# Mutating a minibinder against a Marinobacter AraC/XylS-type protein

The target is an HTH araC/xylS-type domain-containing protein from Marinobacter sp. C1S70, possibly just one domain of it. The site is mostly helical, with hydrophobic patches bordered by charged side chains.

Target sequence: MPLKGSPAPKSEANLEFLVARTRCHRKPGNLEADETAMQVRELIMSQPGRPCNTENIARRLDISPRTLRQHLASAGTSFRELRNEIRESFATLYLKDTNVPLESISEKLGFSDQAGFTKAYRSWTGTTPGDVRRQARSKK

Starting binder, 63 residues in three helices: SRSRREFKEVFRIIRRLLKEIKENGGGKDEEVIKKIEEFLKELAKESPYLARLVKEFLKWILQ

The predicted pose of the binder on its target:
Amino acid sequence: MPLKGSPAPKSEANLEFLVARTRCHRKPGNLEADETAMQVRELIMSQPGRPCNTENIARRLDISPRTLRQHLASAGTSFRELRNEIRESFATLYLKDTNVPLESISEKLGFSDQAGFTKAYRSWTGTTPGDVRRQARSKK
Amino acid sequence: SRSRREFKEVFRIIRRLLKEIKENGGGKDEEVIKKIEEFLKELAKESPYLARLVKEFLKWILQ
């Protein structure tokens, strides 16, 4: 249900509504694999443009790289999938919700150039950063 | 997965905060900053994890 594209109420500008929607996050029943995935997402998101790998992350979590891979697989994901998901989400937010130039977005996410960013973004989403930005601006 | 749902919620929150910032002077309005800080305090009571993610991401975007 939180994953559905429910329309936000038009009069909804209340930040407390957003807090209420996050309460499902507090439910008991965290699996160790799910908790590991949460921790990995937090580490990647704190430095979204910084290169990182499973060895760096495993060291930060005080577990072996093998254990990290096992936990992520049990959670239905991998380090590469989490990193790409996070980078794609950051890119899309910059494209739709800011005026940051494409070259700057590329740099913020750790790409060596805009062409590499465009290729990665297309592989993640099926469309280009330029098209996403244009569509977001025209829907205003 | 629960982790993915929580991650998507962070981005929903950030979008609304960025919209608020944009509509109220681009992040330099002291009243908007105070409102965001109050929101983060309330969010942290419910989910310290989400509050940390939102706070770190906002710092990164707004620099």

All structures and outcomes here come from computation, not measurement. Each round mutates the working design, the best binder so far.

## Round 1: Lys22Gln/Trp60Phe

Binder Lys22, in helix 1, has no steady partner, while Trp60, in helix 3, lies against target Pro48, Phe90, Tyr94 and Lys108. Predicted binding is stronger, and both mutations are kept.

The pose shifts. Phe60 retains those neighbours and adds target Leu109, while Gln22 hydrogen-bonds to the backbone of target Asp97. Either a better-seated ring or the new bond could be responsible.

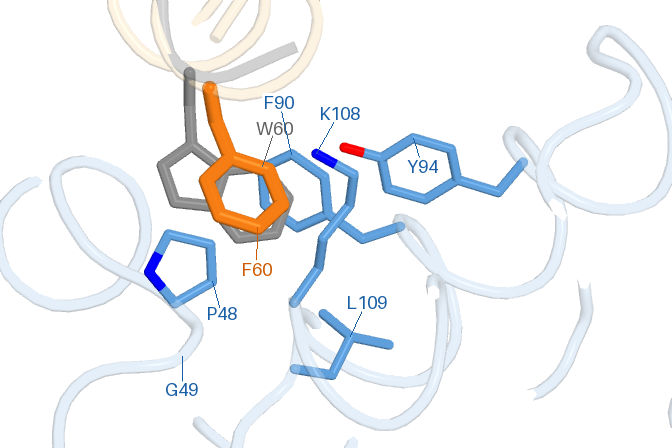
Trp60Phe, with the old side chain gray, the new one orange, and target residues including Phe90, Tyr94 and Leu109 blue. The close-ups each come from a single predicted structure, whose polar contacts are dashed; the description keeps to bonds found in a majority of the models.

## Round 2: Leu18Val/Tyr49His

Binder Leu18, in helix 1, touches target Leu93 and Asp97. Tyr49, in helix 3, rests on target Met38 and hydrogen-bonds to its backbone. Computed binding goes down, so the pair is dropped.

Val18 reaches only Leu93, and His49 has no steady contact. Both replacements may be too short.

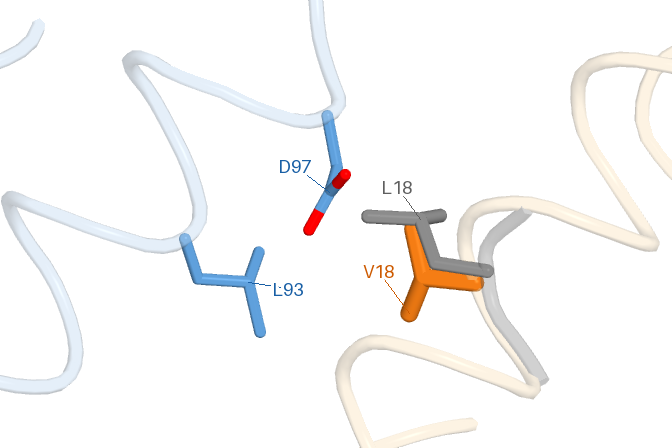
Leu18Val beside target Leu93 and Asp97.

## Round 3: Ser3Val/Ile61Phe

Binder Ser3 touches target Met38 and hydrogen-bonds to Arg41. At the binder's other end, Ile61 meets target Phe90, Leu93 and Tyr94. Predicted affinity is lower, and neither mutation stays.

The pose moves. Val3 touches target Asp34 and Arg41 but lacks the bonding hydroxyl, and Phe61 trades Phe90 and Leu93 for target Thr98, suggesting a poorer fit to the hydrophobic patch.

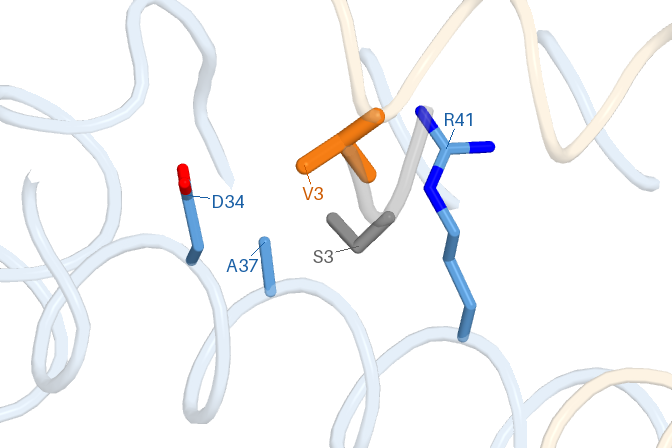
Ser3Val with target Asp34, Ala37 and Arg41.

## Round 4: Arg2Leu/Arg12Glu

Neither of these helix 1 arginines has a steady target contact in the working design. The modelled interaction gets much weaker, and the variant is discarded.

No reliable pose emerges, so contacts cannot explain the result. Reduced positive charge is one possible cause.

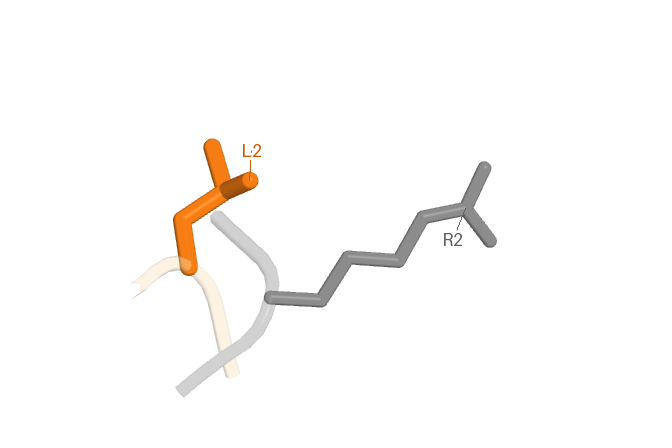
Arg2Leu overlaid on the earlier pose, with no target residue near enough to draw.

## Round 5: Glu56Lys/Phe57Tyr

In binder helix 3, Glu56 touches target Ser46, and Phe57 sits against target Met45, Phe90 and Leu93. Computed binding goes up sharply, making this the working design.

Tyr57 still touches Phe90 and now hydrogen-bonds to the backbone of target Arg41. Lys56 lies along target Glu42 and bonds to its backbone. These bonds plausibly anchor the helix, and lysine should suit an acidic neighbour better than glutamate, but this round cannot separate the two mutations.

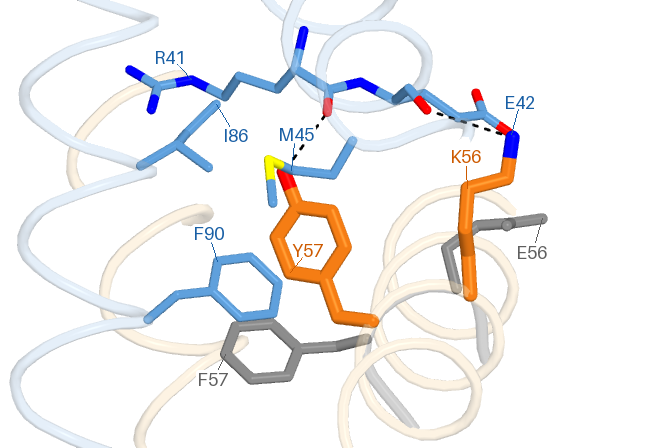
Glu56Lys/Phe57Tyr with target Arg41, Glu42, Met45, Ile86 and Phe90.

## Round 6: Arg15His/Tyr57Phe

Binder Arg15, in helix 1, forms a salt bridge with target Asp97, while Tyr57 bonds to the target's Arg41 backbone. The pair is predicted to impair binding severely and is set aside.

His15 offers Asp97 a hydrogen bond in place of the bridge. Phe57 recovers its earlier packing, but the backbone bonds from binder positions 56 and 57 both vanish. Extra hydrophobic contact apparently fails to offset these polar losses.

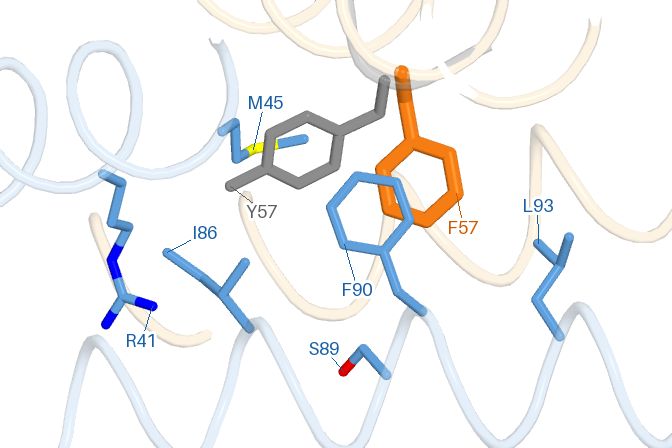
Tyr57Phe among target residues including Arg41, Met45, Phe90 and Leu93.

## Round 7: Phe7Tyr/Phe11Val

Both rings project from binder helix 1: Phe7 onto target Arg41, Glu85, Ile86 and Ser89, and Phe11 onto target Ser89, Phe90 and Leu93. Predicted binding is far weaker, so both phenylalanines stay.

The variant cannot be placed with confidence. Adding a hydroxyl to one ring while removing the other may disrupt their shared packing surface.

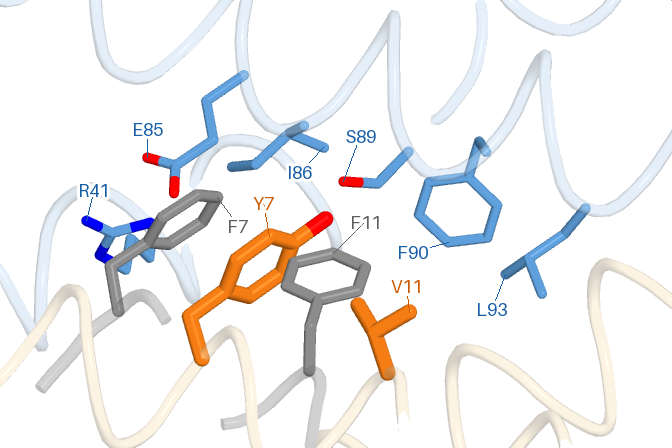
Phe7Tyr/Phe11Val facing target residues including Arg41, Ile86, Ser89 and Leu93.

## Round 8: Arg12Gln/Glu46Ser

Binder Arg12 now lies against target Arg21 despite their like charges, and Glu46, in helix 2, forms a salt bridge with target Arg23. Predicted affinity is essentially unchanged, and the working design stands.

Gln12 leaves Arg21, as does binder Glu9, which had bridged to it. Ser46 still touches Arg23, without charge pairing. Relieved repulsion may balance the lost bridges, or these contacts may matter little.

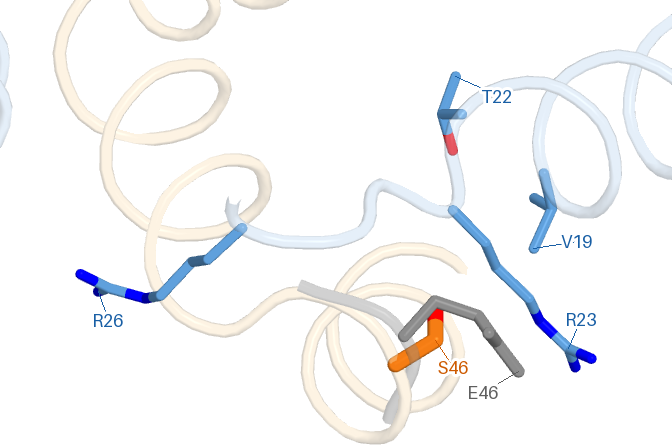
Glu46Ser near target Val19, Thr22, Arg23 and Arg26.

## Round 9: Phe7Tyr/Tyr57Phe

Binder Phe7 nestles among target Arg41, Glu85, Ile86 and Ser89, while Tyr57 spans target Phe90 and the Arg41 backbone. Computed binding goes down steeply, and the swap is not kept.

Tyr7 gains hydrogen bonds to Ser89 and the Glu85 backbone, yet binder positions 56 and 57 again lose theirs. The parallel with round 6 suggests that the Tyr57 hydroxyl matters, though burying a hydroxyl at position 7 may carry its own cost.

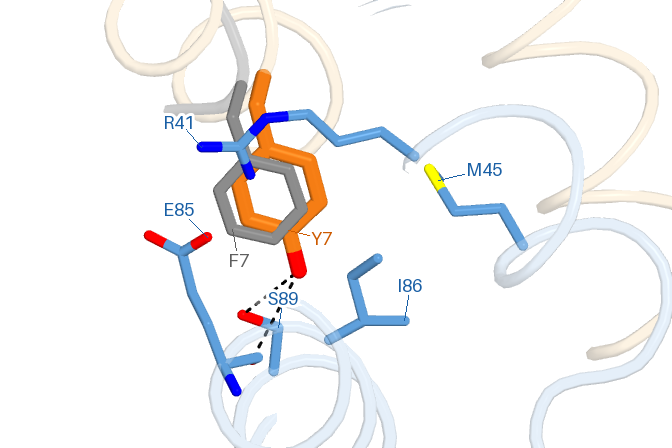
Phe7Tyr with target Arg41, Met45, Glu85, Ile86 and Ser89.

## Round 10: Arg15His/Lys19Ser

Binder Arg15 pairs with target Asp97, while Lys19, a turn further along helix 1, has no steady partner. Predicted affinity is much lower, and both mutations are dropped.

There is no dependable pose to inspect. Both variants carrying the mostly neutral His15 fare badly, which implicates the salt bridge without isolating it.

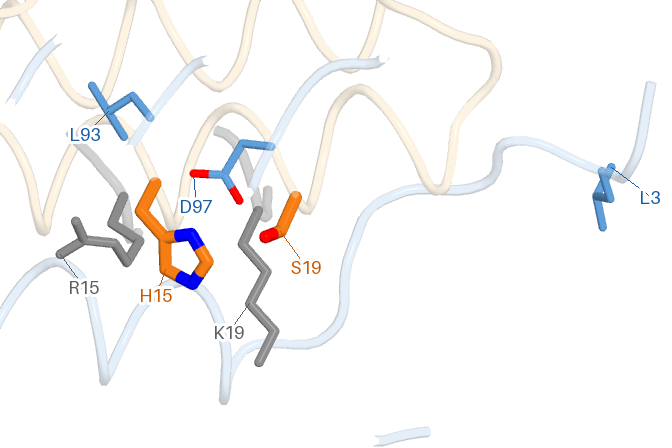
Arg15His/Lys19Ser with target Leu3, Leu93 and Asp97.

## Round 11: Lys8Met/Gln63Asn

Binder Lys8, in helix 1, makes no lasting contact, and the terminal Gln63 only grazes target Pro48 and Lys108. The modelled interaction gets far weaker, leaving the working design as it is.

The variant's placement is uncertain, and such sparse original contacts do not account for the loss.

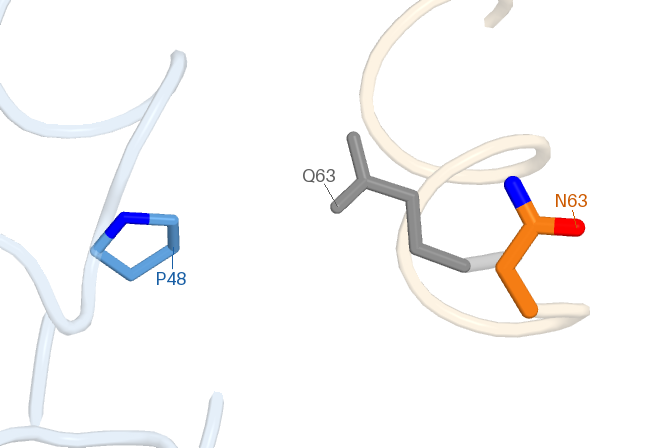
Gln63Asn beside target Pro48.

## Round 12: Lys8Met/Arg12Glu

Binder Lys8 lacks a steady partner, and Arg12 leans on target Arg21. Together the mutations are predicted to impair binding greatly, so neither is retained.

Glutamate might be expected to suit Arg21, but no trustworthy pose results. Since the Gln12 variant is tolerated, the trouble may lie in adding negative charge, losing Lys8, or both.

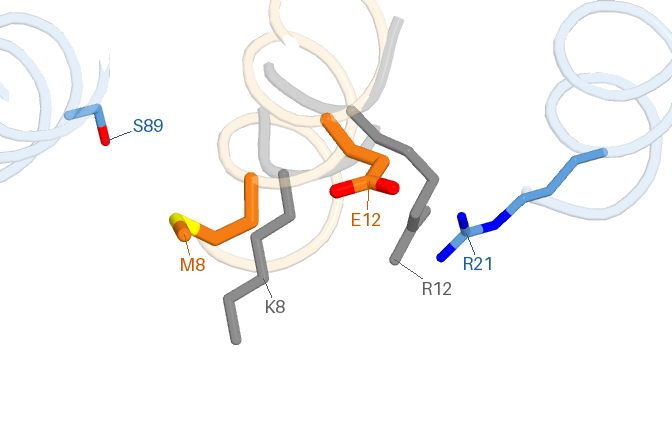
Lys8Met/Arg12Glu with target Arg21 and Ser89.

## Round 13: Phe11Tyr/Glu46Asp

Binder Phe11 covers target Ser89, Phe90 and Leu93, while Glu46 pairs with target Arg23. Predicted binding is much weaker, and the variant is dropped.

Asp46 preserves the salt bridge, but Tyr11 loses Phe90, and binder Lys56 loses its backbone bond. With serine tolerated at position 46, the likelier cause is a polar hydroxyl at the hydrophobic patch.

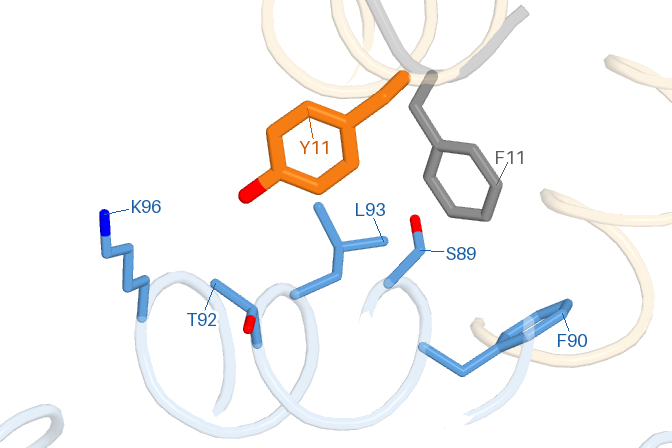
Phe11Tyr against target Ser89, Phe90, Thr92, Leu93 and Lys96.

## Round 14: Phe7Tyr/Arg16Asn

Binder Phe7 sits between target Arg41 and the helix bearing Ile86, and binder Arg16 rests on target Leu18. Computed binding goes down a long way, so both original residues remain.

No convincing pose is found. Tyr7 again accompanies a large loss, although asparagine may also be too short to replace the arginine's packing.

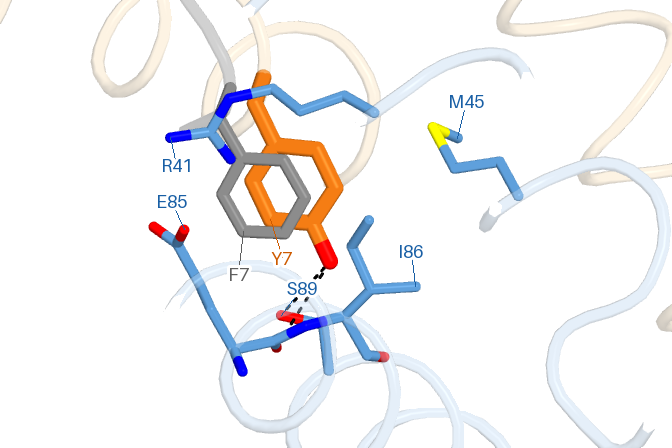
Phe7Tyr amid target Arg41, Met45, Glu85, Ile86 and Ser89.

## Round 15: Leu17Glu/Phe60Ala

Binder Leu17 just brushes target Leu15, whereas Phe60 fits among target Met45, Pro48, Phe90, Tyr94 and Lys108. Predicted affinity is far lower, and the pair is discarded.

The complex cannot be modelled reliably. Alanine would leave the ring's pocket largely empty, and glutamate at position 17 could disturb the binder's own packing.

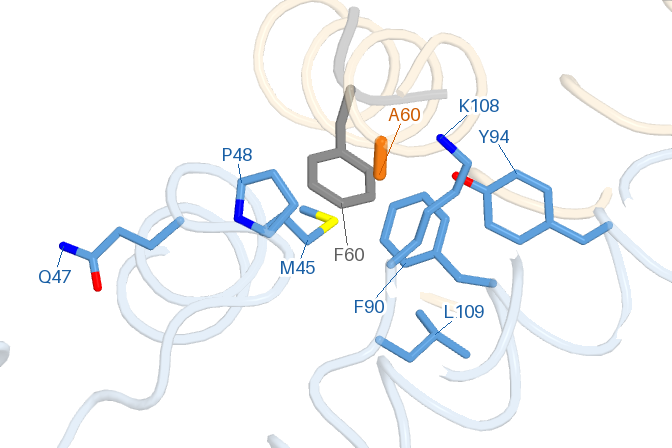
Phe60Ala with target residues including Met45, Pro48, Phe90 and Tyr94.

## Round 16: Phe7His/Phe11Val

Binder Phe7 and Phe11 together cover target Arg41 and the helical face from Glu85 to Leu93. The modelled interaction gets much weaker, and neither mutation is adopted.

His7 hydrogen-bonds to target Ser89 but loses Glu85, while Val11 only skims Ser89 and Leu93. The new bond seems a poor exchange for broad aromatic packing.

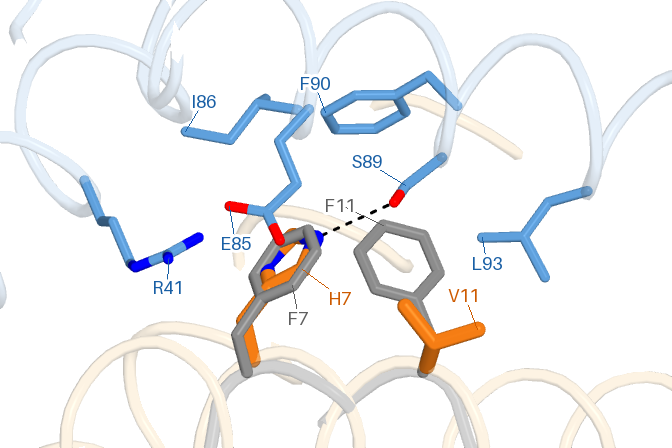
Phe7His/Phe11Val with target Arg41, Glu85, Ile86, Ser89, Phe90 and Leu93.

## The final design: Lys22Gln/Glu56Lys/Phe57Tyr/Trp60Phe

The best design is the one from round 5, which also carries the round 1 mutations. Its interface is confidently modelled, and its predicted binding is far stronger than the starting binder's.

Final sequence: SRSRREFKEVFRIIRRLLKEIQENGGGKDEEVIKKIEEFLKELAKESPYLARLVKKYLKFILQ

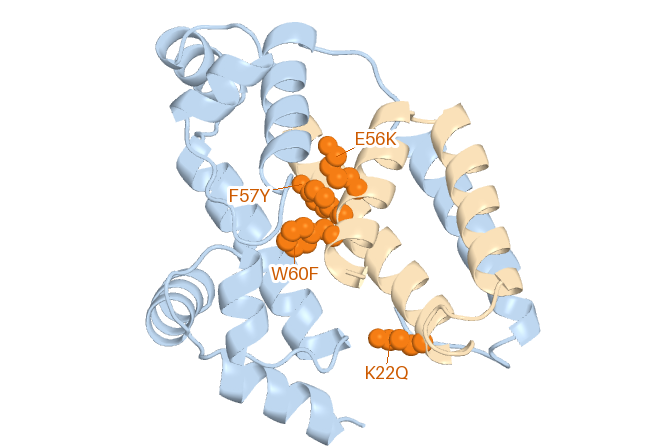
The final complex, with the target pale blue, the binder pale orange and the mutated side chains as orange spheres.

## What this target wants

The predictions favor hydrophobic cover over target Ile86, Phe90, Leu93 and Tyr94, supplied by binder phenylalanines at 7, 11 and 60, with Leu18 and Ile61 alongside. They also favor side chains that reach the target's backbone: Gln22 to target Asp97, Tyr49 to Met38, Lys56 to Glu42 and Tyr57 to Arg41. Binder position 15 appears to need arginine for its salt bridge to target Asp97, whereas the bridge from binder Glu46 looks dispensable.

The predictions disfavor shrinking the three phenylalanines, adding hydroxyls at 7 or 11, and removing the hydroxyl at 57. Most variants that strip positive charge from helix 1 also fare badly, even where contacts offer no reason. Because every round changes two residues, these preferences for individual positions remain inferences.